The binder covers a surface of the ribonuclease P protein component from Eubacteriales that runs from a helix bearing aromatic and basic side chains, across several strands, to a group of lysines and arginine. It is a 69-residue minibinder that meets this surface with its second and third helices.

Target sequence: MDVYRIKKNAEFRAVYKRGKSFSNNLLVLYVYMNRKNVNRLGVSVSKKVGKSVVRNRIKRLIKESFRLNSDYMKVENGYDLVFIARKASNGKSYVEINNSVKNLIKKAGLYK

Starting binder sequence: QRARRKFERLMSRMLDFLANNPPSSPGFRERMREFIDEFHDLLDEDDSLIKPVGAAIAALFDRELDDDQ

Folding the sequences together gives this model.
Amino acid sequence: MDVYRIKKNAEFRAVYKRGKSFSNNLLVLYVYMNRKNVNRLGVSVSKKVGKSVVRNRIKRLIKESFRLNSDYMKVENGYDLVFIARKASNGKSYVEINNSVKNLIKKAGLYK
Amino acid sequence: QRARRKFERLMSRMLDFLANNPPSSPGFRERMREFIDEFHDLLDEDDSLIKPVGAAIAALFDRELDDDQ
Repeated sequence: MDVYRIKKNAEFRAVYKRGKSFSNNLLVLYVYMNRKNVNRLGVSVSKKVGKSVVRNRIKRLIKESFRLNSDYMKVENGYDLVFIARKASNGKSYVEINNSVKNLIKKAGLYK
Repeated sequence: QRARRKFERLMSRMLDFLANNPPSSPGFRERMREFIDEFHDLLDEDDSLIKPVGAAIAALFDRELDDDQ
């Protein structure tokens, strides 16, 4: 199933203000139950990670990791997830980013 | 401790910006994004800032939403 993106400022506000937070060395995650029966993704990359090309690569890796994990995630109720990549994500492989994404999904209790 | 002081200084700059610039101001969204990026950078400093950073970013979105009324 395709992953929807968080688009509206009010949706981002709710995630940042009221969401639960989780972290590991590479990423921070804010999670908020949206009650729309869909999971939606937001991704941001710290400017300390590097230049635009580097940040865009990390953003793409996080998006792909989330998309491939989405079939194994809870969909009932629905969740908005905002991932923020930390400085340590610079230079990391897809496998390392994917392990970090999976770790946070597990910490947040969002696997089926 | 240093991370907390960086946060407090950034928060003060953000609140000053919001007090002096209505959301209709030219470049407001770009300045908002700049503040959001600076707050995100603080997430490298200290995990205790994760919740305060979230609250600060939410305040930026609150200001924009309120003035779109």

All structures and outcomes here are computed predictions, not measurements, and real binding may differ. Every change is made in the binder, and each variant is compared with the reference, the best design so far.

## Variant 1: Ile50Asn, Gly54Trp

With Ile50Asn and Gly54Trp, predicted recognition of the target is far poorer. In helix 3, Ile50 rests against target Val28 and Tyr30, while Gly54 grazes target Tyr16, Lys17 and Tyr30. Lost hydrophobic contact or crowding by tryptophan could be responsible, but the variant cannot be placed reliably on the target.

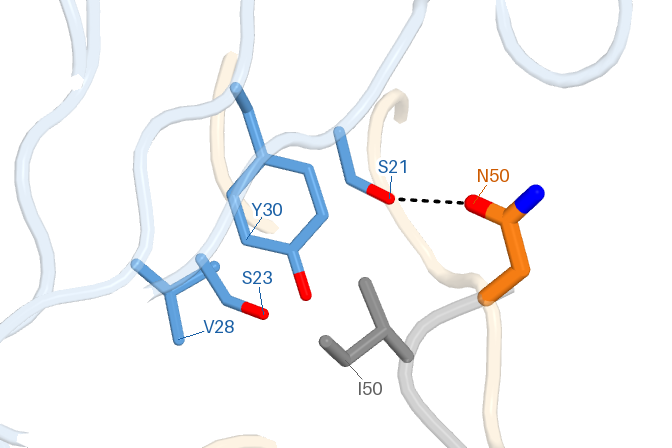
Ile50Asn beside target Ser21, Ser23, Val28 and Tyr30, with the old side chain gray, the new one orange and target residues blue. The close-ups each come from a single predicted structure, whose polar contacts are dashed; only those that persist from model to model count as bonds in the text.

## Variant 2: Leu43His, Asp62Tyr

For Leu43His with Asp62Tyr, computed affinity is far lower than the reference's. Leu43 in helix 2 nestles against target Val28 and Ile84, whereas histidine makes only faint contact. Asp62 in helix 3 forms salt bridges with target Arg13 and Lys17; tyrosine, in a different pose, meets target Arg40 and Asp80. Either loss could explain the drop.

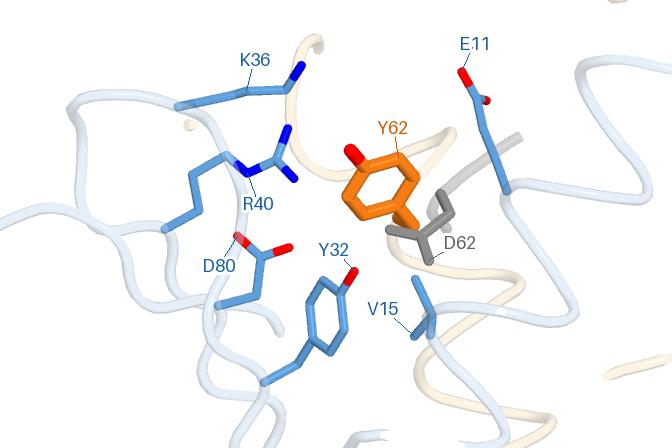
Asp62Tyr near target Arg40 and Asp80, with the old binder laid onto the new pose.

## Variant 3: Ile57Ala

The prediction places Ile57Ala below the reference. Both side chains reach target Tyr16 from helix 3, but alanine presumably covers less of the ring. Binder Lys51 also loses its hydrogen bond to the backbone of target Gly19.

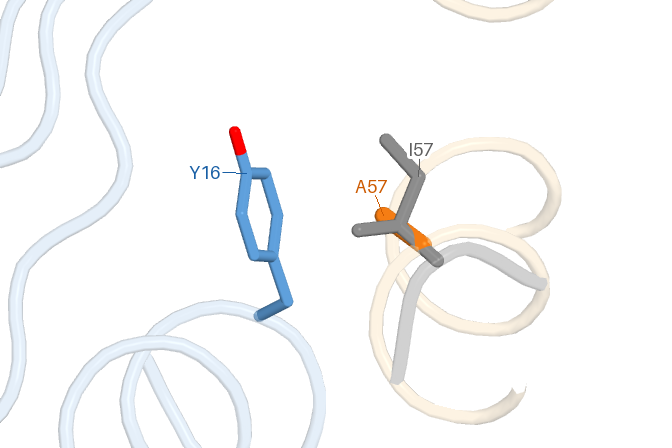
Ile57Ala beside target Tyr16.

## Variant 4: Ile57Met

Taken alone, Ile57Met is expected to bind less tightly than the reference. Methionine still touches target Tyr16, but binder His40 loses its hydrogen bond to that tyrosine, and binder Asp41 and Lys51 lose theirs to the target backbone. A long, flexible side chain may seat the helices less well than branched isoleucine.

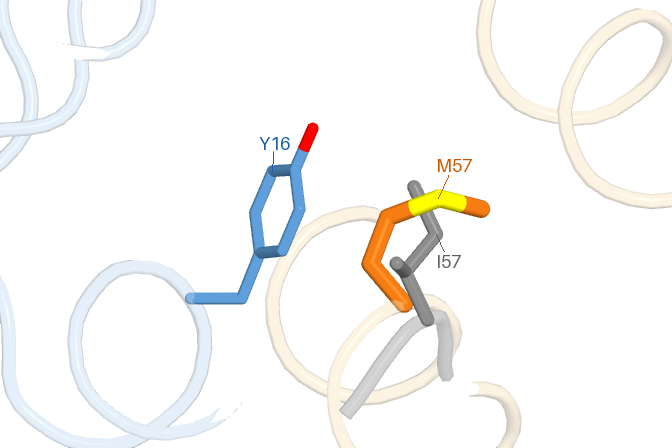
Ile57Met beside target Tyr16.

## Variant 5: Phe61Tyr, Asp67Pro

Together, Phe61Tyr and Asp67Pro push predicted binding upward, and this variant becomes the reference. Tyr61 in helix 3 lies against target Asn9, Phe12, Arg13 and Tyr16, as phenylalanine does, and loop position 67 has no lasting target contact before or after. The pose shifts, and binder Asp62 keeps its salt bridge to target Arg13 but no longer rests against it. A hydroxyl may suit this partly polar site, or proline may stiffen the tail; their effects cannot be separated.

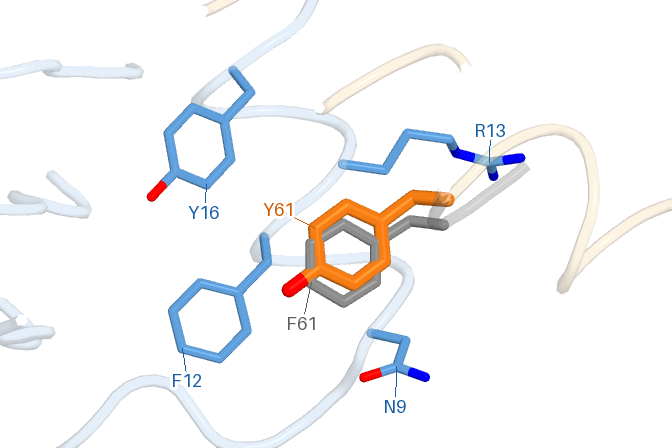
Phe61Tyr among target Asn9, Phe12, Arg13 and Tyr16.

## Variant 6: Asp47Gln, Lys51Gln

With Asp47Gln and Lys51Gln in helix 3, modelled recognition is poorer. Gln47 keeps the hydrogen bond to target Ser23 but loses the salt bridge to target Arg86. Gln51 bonds to target Ser21 in place of Gly19, and the pose shifts. The missing charge pair is a plausible cost, though neither change is isolated.

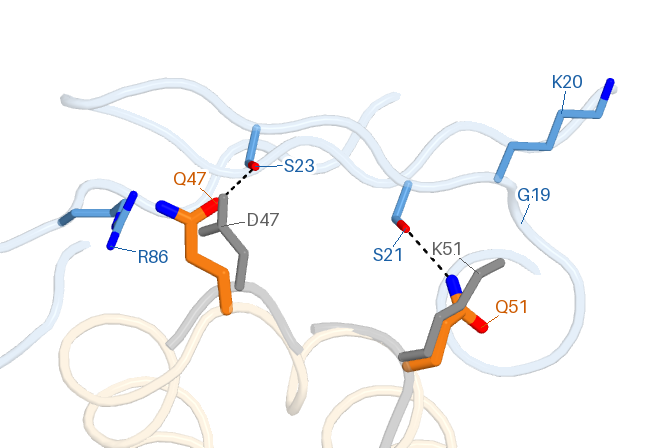
Lys51Gln and Asp47Gln with target Gly19, Ser21, Ser23 and Arg86.

## Variant 7: Ile57Ala

For Ile57Ala, now alongside Tyr61 and Pro67, predicted affinity is far lower than the reference's. Alanine still contacts target Tyr16, in a shifted pose. The repeated loss suggests that a methyl group is too small to support the helix here.

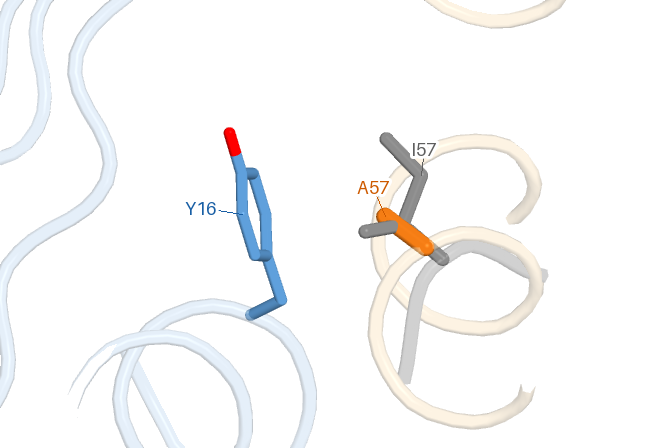
Ile57Ala next to target Tyr16.

## Variant 8: Ile50His

The computation ranks Ile50His below the reference. Histidine keeps contact with target Val28 and the backbone hydrogen bond to target Tyr30, and adds a bond to target Ser21 as the pose shifts. It no longer lies against Tyr30, however, so the polar gain seems not to repay the hydrophobic loss.

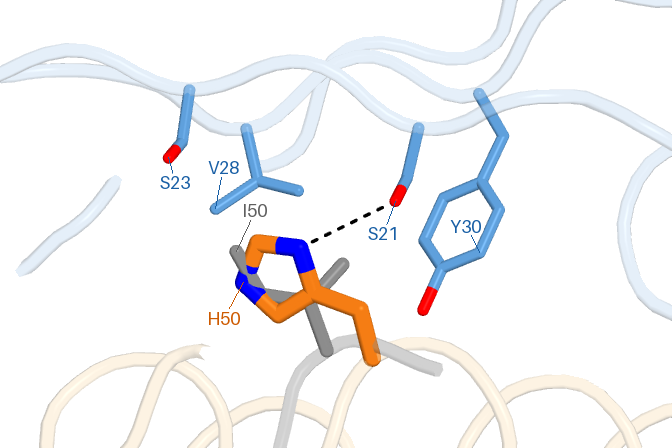
Ile50His with target Ser21, Ser23, Val28 and Tyr30.

## Variant 9: Glu64Asn

On its own, Glu64Asn is predicted to bind about as tightly as the reference, and is not kept. Glu64 in helix 3 hydrogen-bonds to target Asn9, and asparagine does so through its backbone. The shifted pose adds contacts with target Lys48 and Arg13 for no net gain. The glutamate side chain appears dispensable.

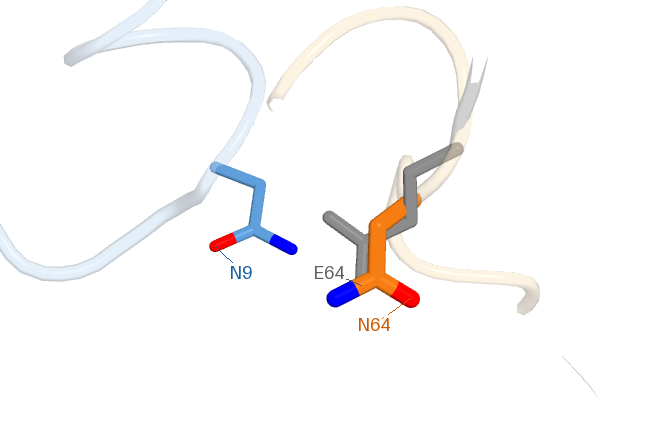
Glu64Asn beside target Asn9.

## Variant 10: Ala55Leu

Ala55Leu leaves computed binding essentially where it is, so the reference stands. Alanine in helix 3 only brushes target Tyr16, while leucine leans on target Lys17. The pose shifts and helix 2 gains contacts with target Ser46 and Lys48. The contacts do not explain why these additions bring no benefit.

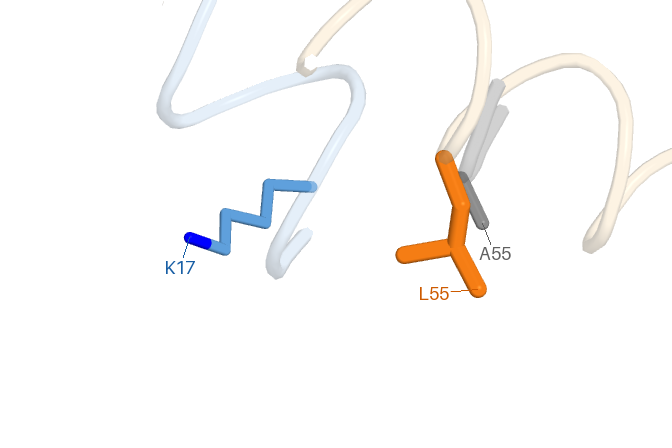
Ala55Leu beside target Lys17.

## Variant 11: Asp44Val, Lys51Ala

With Asp44Val and Lys51Ala, predicted recognition is poorer. In a shifted pose, Val44 in helix 2 still lies against target Arg86 and Lys87 but cannot make aspartate's hydrogen bond to the Lys87 backbone. Ala51 likewise loses the bond to target Gly19. Either missing polar link may contribute.

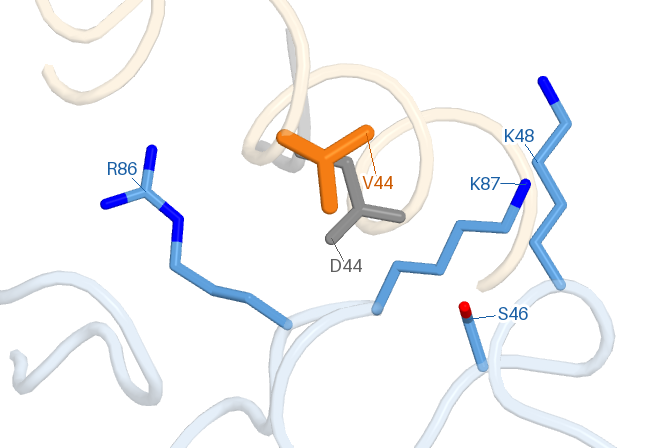
Asp44Val with target Ser46, Lys48, Arg86 and Lys87.

## Variant 12: Val53Tyr, Asp62Glu

For Val53Tyr with Asp62Glu, modelled affinity is far lower. Val53 in helix 3 hardly reaches target Tyr30; tyrosine meets target Ile84, the pose shifts, and binder Leu43 leaves target Val28. Glu62 keeps its charge yet loses the salt bridges to target Arg13 and Lys17, only skimming target Arg40. The bulky ring may displace the helix, so glutamate cannot be blamed alone.

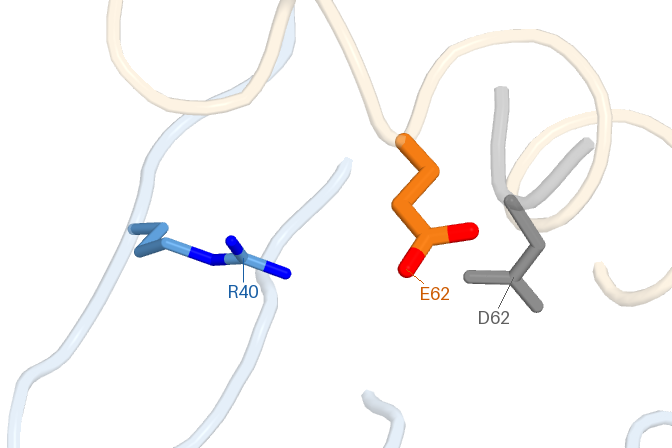
Asp62Glu near target Arg40, with the old binder laid onto the new pose.

## Variant 13: Asp41Ala, Ile57Leu

The prediction puts Asp41Ala with Ile57Leu below the reference. Ala41 in helix 2 stays against target Lys48 but gives up a hydrogen bond to target Ser46, which binder Asp37 now touches in a shifted pose. Leu57, like isoleucine, contacts target Tyr16. These contacts alone do not show which change is costly.

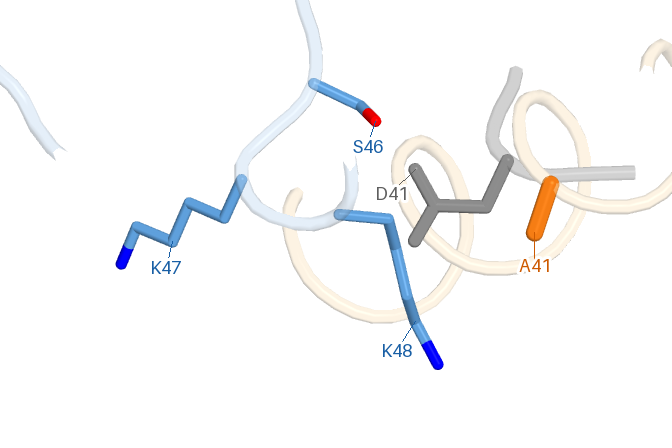
Asp41Ala with target Ser46, Lys47 and Lys48.

## Variant 14: Asp41Ala

Taken alone, Asp41Ala is expected to bind more tightly, and it joins Tyr61 and Pro67 in the new reference. Alanine again keeps contact with target Lys48 and releases target Ser46. As the pose shifts, binder Asp37 hydrogen-bonds to that serine through both side chain and backbone, so the smaller residue may let helix 2 settle better. The comparison also points to Ile57Leu as the liability in variant 13.

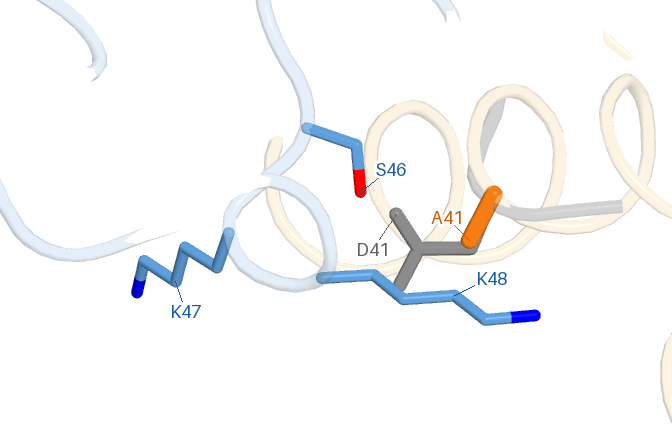
Asp41Ala beside target Ser46, Lys47 and Lys48.

## Variant 15: Ile36His, Ile57Ala

Together, Ile36His and Ile57Ala push predicted binding sharply downward. Ile36 in helix 2 has no persistent target contact, whereas histidine hydrogen-bonds to target Ser44 in a different pose. Ala57 leaves target Tyr16 and merely grazes target Ile84. The drop fits the earlier results at position 57, although histidine may share the cost.

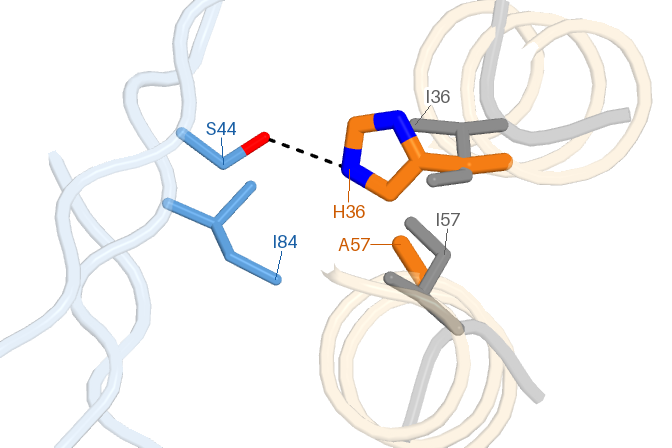
Ile57Ala and Ile36His with target Ser44 and Ile84, the old binder laid onto the new pose.

## Variant 16: Lys51Arg

With Lys51Arg, modelled recognition is about the same, and the reference stands. Lys51 by now only brushes target Ser21, while arginine hydrogen-bonds to the backbone of target Tyr16 and Gly19. The cost of fixing a flexible side chain and stripping its water may offset those bonds.

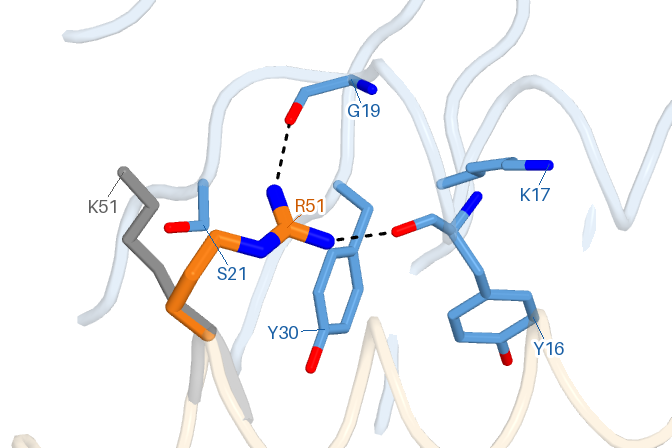
Lys51Arg with target Tyr16, Lys17, Gly19, Ser21 and Tyr30.

## Variant 17: Ile36His, Asp62Gly

For Ile36His with Asp62Gly, computed affinity is far lower. His36 scarcely reaches target Ser44, and Gly62 loses the salt bridges to target Arg13 and Lys17. Hydrogen bonds from binder Asp37 to target Ser46 and binder His40 to target Tyr16 also go. Besides removing a charge, glycine may loosen helix 3.

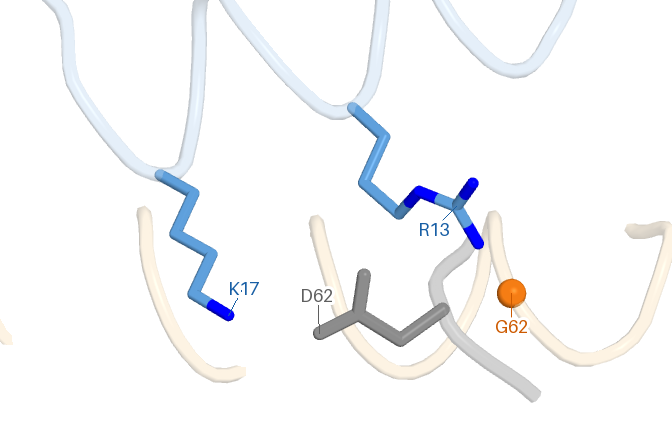
Asp62Gly beside target Arg13 and Lys17.

## Variant 18: Ile36His

The prediction places Ile36His alone below the reference. Histidine hydrogen-bonds to target Ser44 where isoleucine has no stable contact, but the binder adopts a different pose. Isoleucine may help hold the binder's own helices in place. The larger drops in variants 15 and 17 suggest that Ile57Ala and Asp62Gly each add a cost.

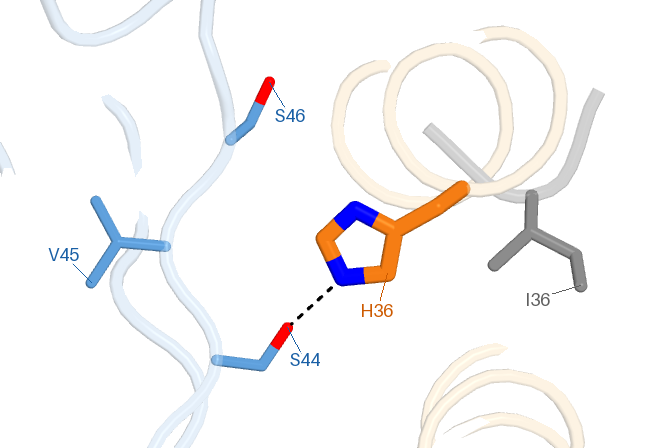
Ile36His with target Ser44, Val45 and Ser46.

## Final design

The best design overall is variant 14, carrying Asp41Ala, Phe61Tyr and Asp67Pro. It is predicted to bind better than the start, and its interface is modelled with confidence.

Final binder sequence: QRARRKFERLMSRMLDFLANNPPSSPGFRERMREFIDEFHALLDEDDSLIKPVGAAIAALYDRELDPDQ

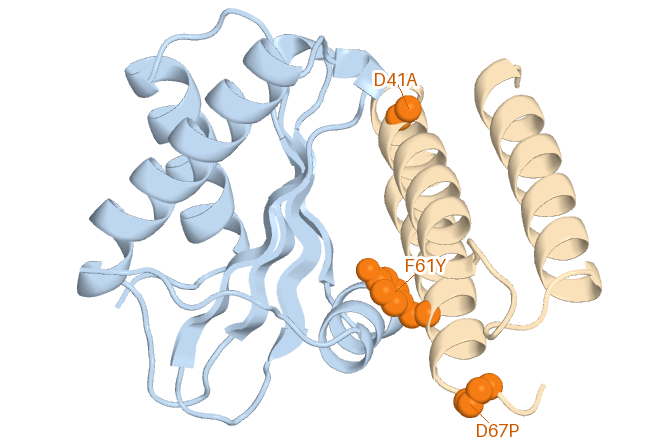
The final complex, with the target pale blue, the binder pale orange and the side chains that differ from the start as orange spheres.

## What this target wants

The predictions favor a closely fitted hydrophobic center: binder Leu43 and Ile50 over target Val28, Tyr30 and Ile84, binder Ile57 against target Tyr16, and an aromatic ring at binder position 61 along the target helix. Shape seems to matter at position 57, where alanine, methionine and leucine all fall short of isoleucine.

Around this center, they favor acidic binder residues facing the basic rim: Asp62 at target Arg13 and Lys17, Asp47 at target Arg86, Asp44 at target Lys87 and Asp37 at target Ser46 and Lys47. This evidence rests on contacts and paired changes. Binder position 41 is an exception, doing better with alanine, while positions 51, 55 and 64 tolerate the single changes tried.

They argue against polar replacements at binder positions 36 and 50 and glycine at 62 and, less certainly, against histidine at 43 or large rings at 53 and 54. A new hydrogen bond is no reason to give up an existing hydrophobic fit.